User: The site on this ATP synthase epsilon chain from Planctomycetota is mostly β-strand, with oily side chains beside amides and charges. How does a helical minibinder cover the oily parts while accommodating the polar ones?

Target: MATPIHCTVVTPNAISLEEKATYVSFEAWDGQVGVMPGASPFLTKLGTGVLTVKCATGSTVQILTDGGFAQMQGDNLTLLADSTVDISSIDVKQASALLADANQKAMAPGNTSLAARESVERAQRVAQAKVNAAGRRAGQRA

Starting binder: GEEFEVSEDMTKDELLELMGRLLRRLFPDDELIEEMAEAFKKFPPKIMRHILRLLAKWAREDERERQQ

In silico complex, binder last:
Amino acid sequence: MATPIHCTVVTPNAISLEEKATYVSFEAWDGQVGVMPGASPFLTKLGTGVLTVKCATGSTVQILTDGGFAQMQGDNLTLLADSTVDISSIDVKQASALLADANQKAMAPGNTSLAARESVERAQRVAQAKVNAAGRRAGQRA
Amino acid sequence: GEEFEVSEDMTKDELLELMGRLLRRLFPDDELIEEMAEAFKKFPPKIMRHILRLLAKWAREDERERQQ
Repeated sequence: MATPIHCTVVTPNAISLEEKATYVSFEAWDGQVGVMPGASPFLTKLGTGVLTVKCATGSTVQILTDGGFAQMQGDNLTLLADSTVDISSIDVKQASALLADANQKAMAPGNTSLAARESVERAQRVAQAKVNAAGRRAGQRA
Repeated sequence: GEEFEVSEDMTKDELLELMGRLLRRLFPDDELIEEMAEAFKKFPPKIMRHILRLLAKWAREDERERQQ
């Protein structure tokens, strides 16, 4: 009856994911978005968070996406992400170090431009998201 | 112009120009358009053509709906 969502996630370097899905959720700039087959067209900015794809096969795929845009038209949902990270590959020690570094830069005395402040805030969000994802994964394996 | 045609022979500059026209058609937000255009520049032509074809379909559907 309803045609599944053709979900494609791309970065400038590669196609990170291509799946047929019965449901997709992701973090837009203003909150979480859920997409069902047959959704009306939209275009939105991405924030930082976990993309969850419930595949038509029954499996679930999750990747961390940061920045970019999501476009839905017809049966096609395409995420143009600035970067993606396979959650299974996150090194928690490295992610924690990145978070500590980003936090230190955020506390630096301010003579910074808006762009510089936004860059540091994005680094904080990404590092925090990686730490959260890695911690959840470790708990699941334990 | 008729349709927003996307061809395999278009240069990256031509693809960027087409993206700008489609975005202005679909969105009245200049800041969003600028951000999307900058993000779009990062992608290879194959991906750019895919996205443009979807936006063009959306633009045509939106115009048709307005004419009802």

Expert: We can compare binder mutations, each made on the best design so far. All structures and binding effects here are computed, not measured.

User: Binder Ile47, in helix 3, rests on target Val10. Is the binder improved by p.Ile47Met?

Expert: It appears not; predicted binding worsens, so Ile47 stays. No reliable pose emerges, and flexible methionine may fit less snugly than compact isoleucine.

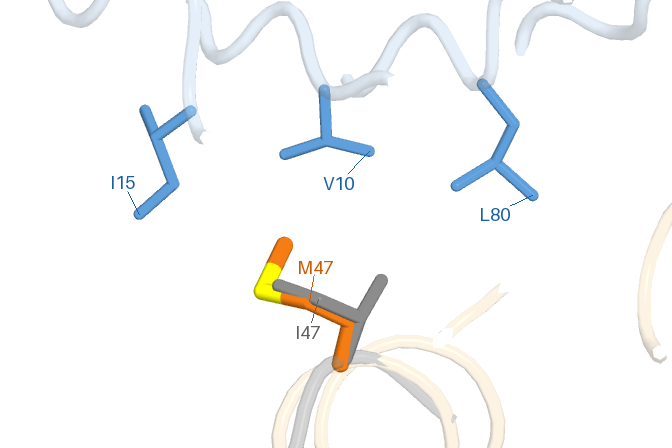
p.Ile47Met overlaid on the earlier pose near target Val10, with the old side chain gray, the new orange and target residues blue. Here and below, any dashes link polar atoms that lie close in one sampled model; a bond that most other predictions lack is treated as absent in the text.

User: Binder Leu32, in helix 2, grazes target Lys45. Does p.Leu32Phe damage the interface?

Expert: No, it likely benefits binding, and it is kept. Phe32 lies against target Leu43, so the larger ring probably covers oily surface that leucine misses.

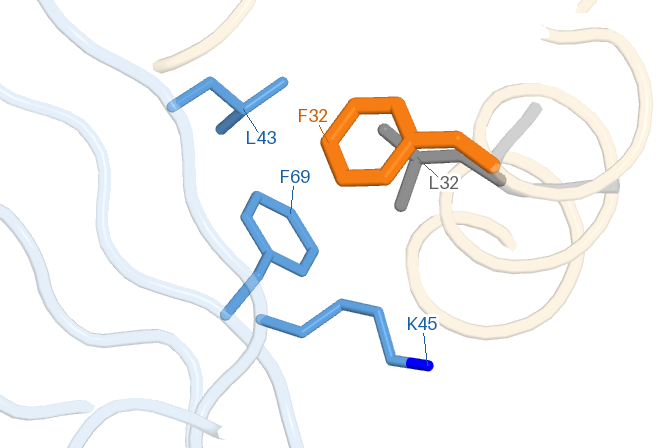
p.Leu32Phe beside target Leu43, Lys45 and Phe69.

User: Binder Leu54, in helix 3, contacts target Gln71, Gln73 and Asn76. Does p.Leu54Ile strengthen the hold?

Expert: No, predicted binding gets much weaker, so Leu54 stays. The pose becomes uncertain. Isoleucine branches next to the backbone, which may crowd this spot or strain the helix.

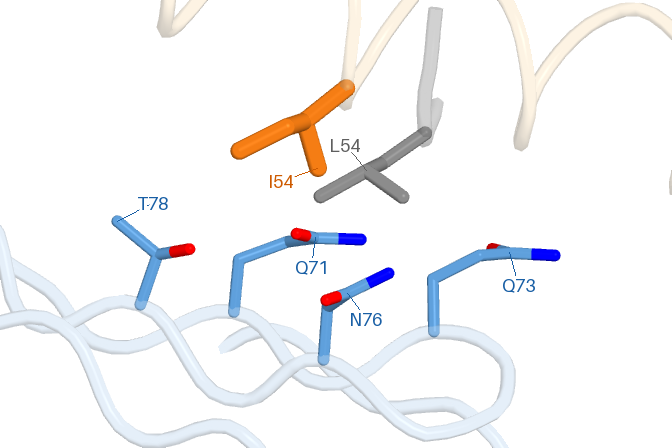
p.Leu54Ile beside target Gln71, Gln73 and Asn76.

User: Binder Glu65, late in helix 3, has no lasting target contact. Is p.Glu65Arg an improvement?

Expert: It appears not; the prediction hardly changes, and Glu65 remains. Arginine finds no steady partner either, presumably leaving the charge reversal too distant to matter.

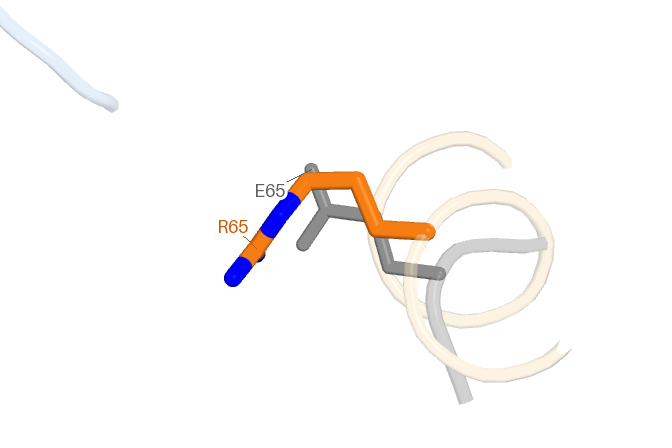
p.Glu65Arg, with no target residue near enough to draw.

User: Binder Phe43, in a loop, nestles against target Val10, Thr11, Pro12 and Leu80. Would p.Phe43Met damage the interface?

Expert: Yes, binding likely suffers badly, and Phe43 is retained. The variant has no dependable pose. Methionine is oily too, so the broad, rigid ring seems to matter.

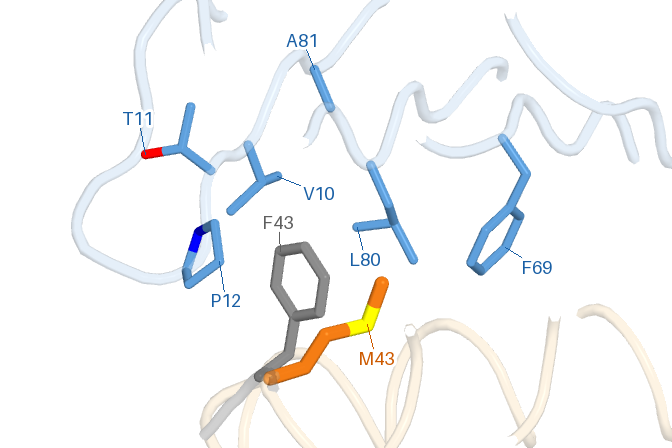
p.Phe43Met overlaid on the earlier pose near target Val10, Thr11, Pro12 and Leu80.

User: Binder Trp58, in helix 3, lies against target Pro41 and Phe42. Does p.Trp58Asn tighten the grip?

Expert: No, modelled binding is far weaker, so Trp58 stays. The binder cannot be placed with confidence, probably because small, polar asparagine cannot cover what tryptophan does.

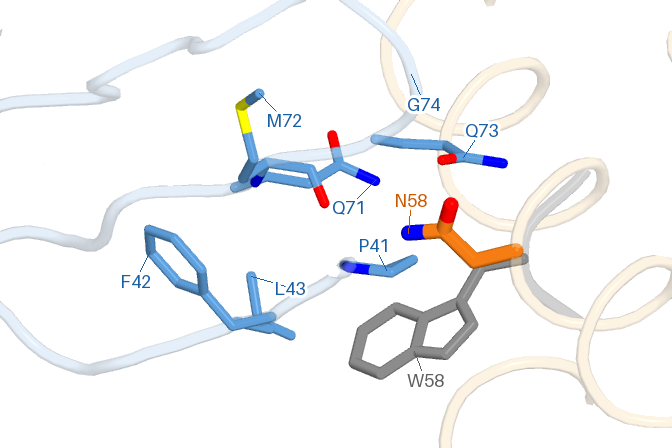
p.Trp58Asn overlaid on the earlier pose near target Pro41 and Phe42.

User: Binder Leu55, also in helix 3, touches target Gln71. Is the binder improved by p.Leu55Tyr?

Expert: It appears not; predicted binding worsens, and we keep Leu55. Tyrosine touches Gln71 and hydrogen-bonds to it, but binder Ile51 loses target Thr78, and binder Glu61 loses its hydrogen bond to target Gln73. The bulky ring may displace the helix.

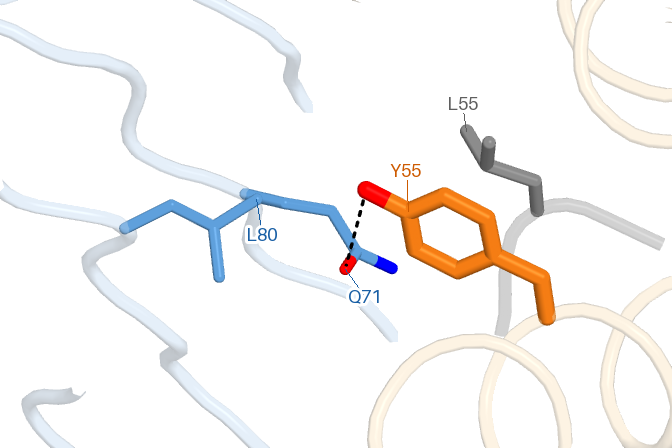
p.Leu55Tyr beside target Gln71 and Leu80.

User: Back at binder Trp58, over target Pro41 and Phe42, does p.Trp58Phe harm the interface?

Expert: Yes, binding likely suffers greatly, so tryptophan stays. No trustworthy pose is found. Aromatic character alone seems insufficient without the larger double ring.

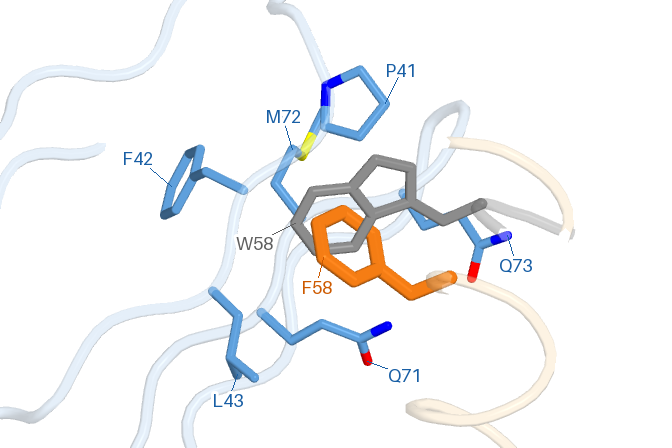
p.Trp58Phe beside target Pro41, Phe42 and Leu43.

User: Binder Lys42, in helix 2, forms a salt bridge with target Asp82. Does p.Lys42His strengthen the hold?

Expert: No, predicted binding falls sharply, and Lys42 remains. The pose is unresolved. Histidine is shorter and mostly uncharged at neutral pH, so it probably cannot sustain the bridge.

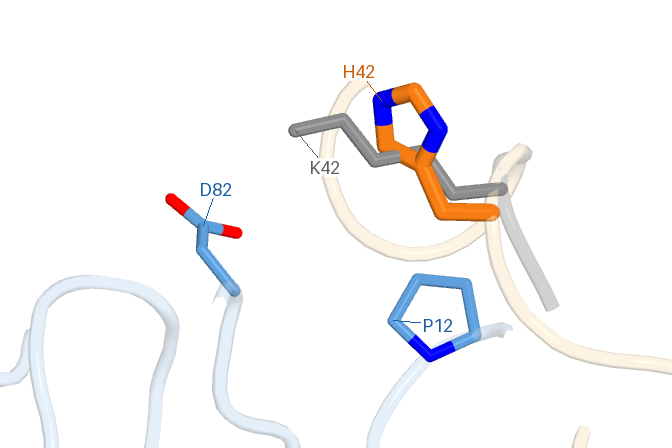
p.Lys42His overlaid on the earlier pose near target Pro12 and Asp82.

User: Binder Leu23, in helix 1, just brushes target Leu43. Does p.Leu23Phe improve things?

Expert: It appears not; predicted binding is far worse, so Leu23 stays. The ring does settle against Leu43, which leaves the loss unexplained by contacts. It may crowd the binder's own core.

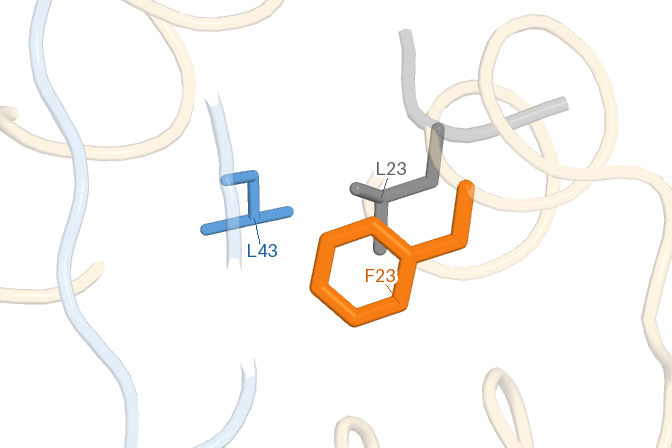
p.Leu23Phe beside target Leu43.

User: Would p.Phe43Asp, at the binder ring touching target Val10, Thr11, Pro12 and Leu80, damage the interface?

Expert: Yes, binding likely suffers severely, and Phe43 stays. There is no credible pose. Like methionine, aspartate lacks the ring, and burying its charge would probably add a further cost.

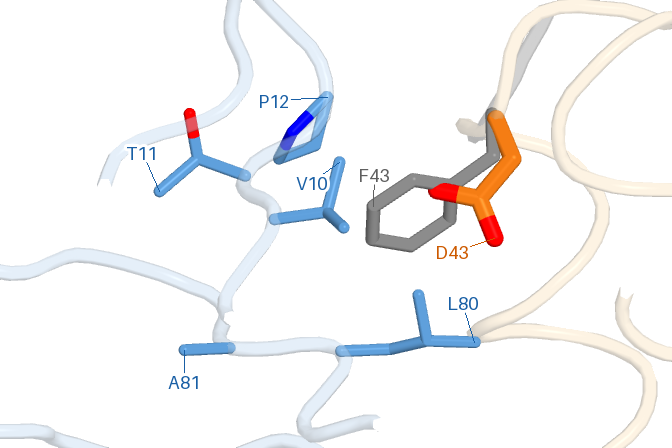
p.Phe43Asp overlaid on the earlier pose near target Val10, Pro12 and Leu80.

User: Binder Leu54 still meets target Gln71, Gln73 and Asn76. Does p.Leu54Glu strengthen the hold?

Expert: Yes, predicted binding strengthens, and Glu54 joins Phe32 in the best design so far. Glutamate only skims those three amides, but binder Phe40 now reaches target Leu80, and binder Ile51 gains a hydrogen bond involving the backbone with target Gln71. A polar side chain without isoleucine's early branch may let the binder seat better.

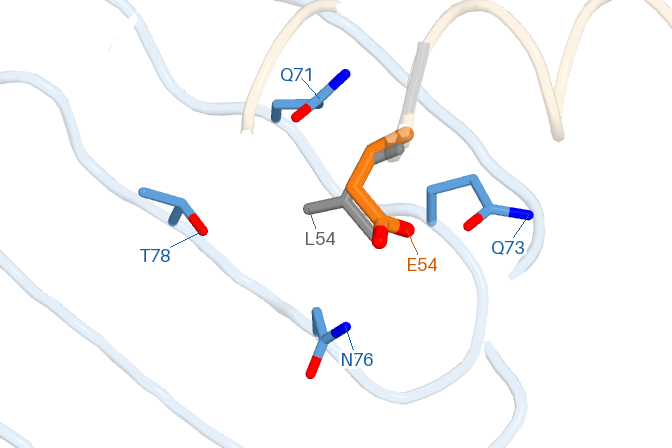
p.Leu54Glu beside target Gln71, Gln73 and Asn76.

User: Binder Met36, in helix 2, presses on target Leu43 and Phe69. Is the binder improved by p.Met36Ala?

Expert: It appears so, and the mutation carries forward. Alanine keeps only the Phe69 contact, while binder Phe40 gains one with target Leu43. Trimming the side chain plausibly makes room for that neighboring ring.

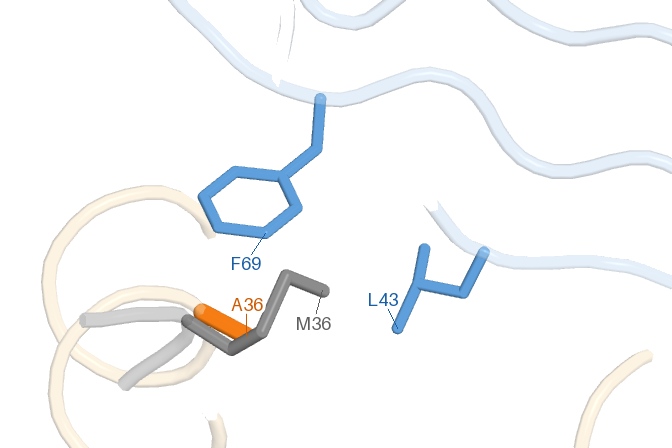
p.Met36Ala beside target Leu43 and Phe69.

User: Binder Ile51, in helix 3, touches target Gln71, Thr78 and Leu80 and has that backbone hydrogen bond. Does p.Ile51Val damage the interface?

Expert: No, binding likely holds, though without a clear gain Ile51 stays. Valine keeps the hydrogen bond and Leu80 but gives up the other packing. Binder Glu61 loses its bond to target Gln73, while binder Pro44 gains contact with target Pro12, so the changes may roughly cancel.

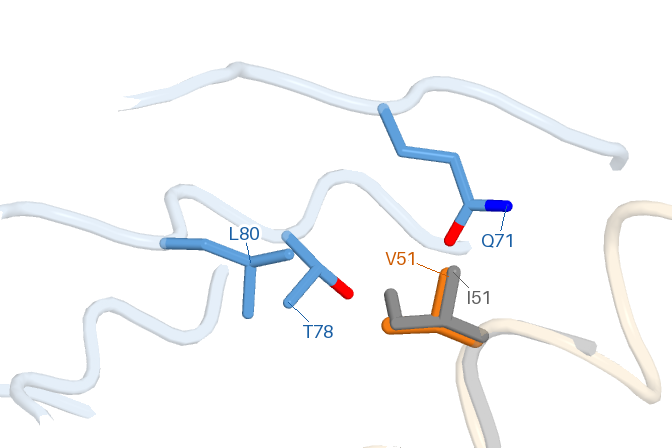
p.Ile51Val beside target Gln71, Thr78 and Leu80.

User: In the best design so far, binder Glu54 hydrogen-bonds to target Asn76. Does p.Glu54Ile strengthen the hold?

Expert: No, predicted binding gets far weaker, and Glu54 remains. The pose is again uncertain. Isoleucine's side chain cannot form that bond, but it also fares badly against leucine, suggesting its shape is a problem too.

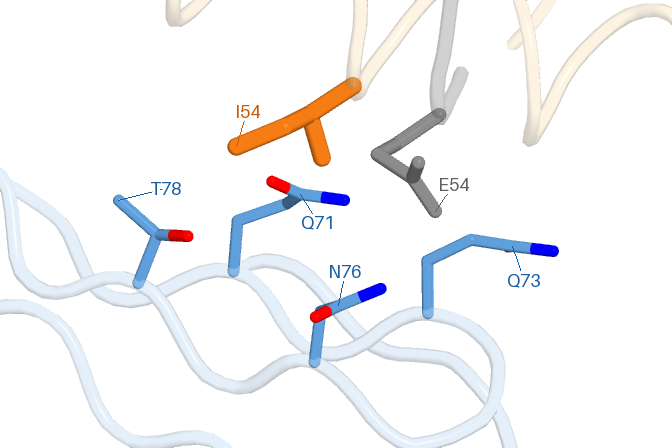
p.Glu54Ile beside target Gln71, Gln73 and Asn76.

User: Binder Trp58 still covers target Pro41 and Phe42. Is p.Trp58Leu an improvement?

Expert: It appears not; predicted binding worsens greatly, so Trp58 stays. No convincing pose results. Asparagine, phenylalanine and leucine all fall short, pointing to tryptophan's breadth rather than oiliness alone.

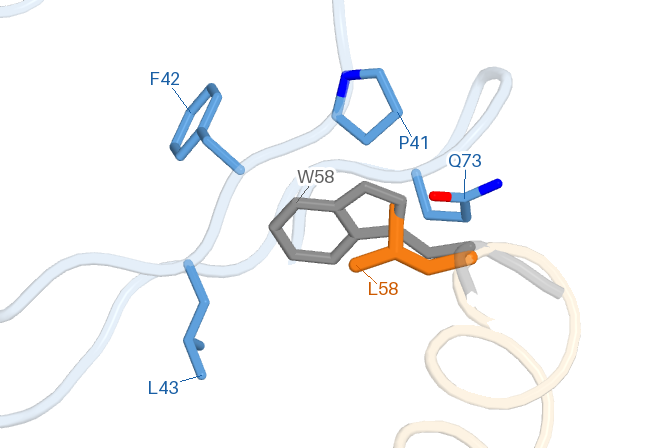
p.Trp58Leu beside target Pro41, Phe42 and Leu43.

User: Which design comes out best overall?

Expert: The one carrying p.Leu32Phe+p.Met36Ala+p.Leu54Glu. It is predicted to bind far better than the start, with a confidently modelled interface.

Its sequence is: GEEFEVSEDMTKDELLELMGRLLRRLFPDDEFIEEAAEAFKKFPPKIMRHILRELAKWAREDERERQQ

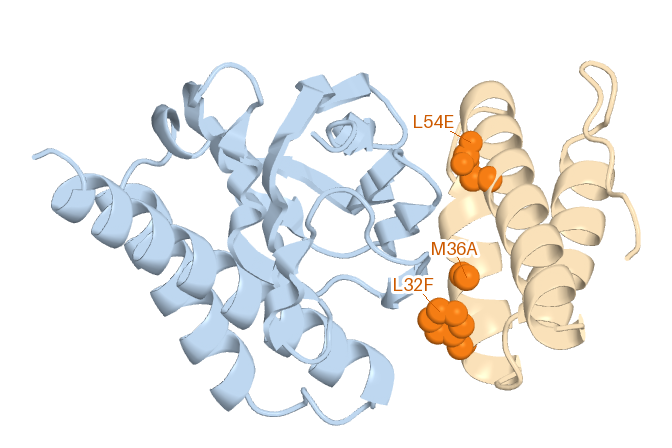
The final complex, with the target pale blue, the binder pale orange and side chains that differ from the start as orange spheres.

User: So what does this target want from a binder?

Expert: The predictions favor well-fitted rings on its oily surfaces: binder Phe43 on target Val10, Pro12 and Leu80, binder Trp58 on target Pro41 and Phe42, and binder Phe32 and Phe40 on target Leu43 and Phe69. Nearby, they favor a small residue at binder position 36, isoleucine at 47, leucine at 55, and isoleucine or valine at 51.

For the polar parts, they favor binder Lys42 opposite target Asp82 and binder Glu54 opposite target Asn76. Binder Glu35, His50 and Glu61 also pair with target Lys45, Thr78 and Gln73, respectively, though no round tests them directly.

They argue against shrinking binder Phe43 or Trp58, trading Lys42 for histidine, placing isoleucine at 54, or adding rings at 23 and 55, where a new contact still comes with weaker predicted binding.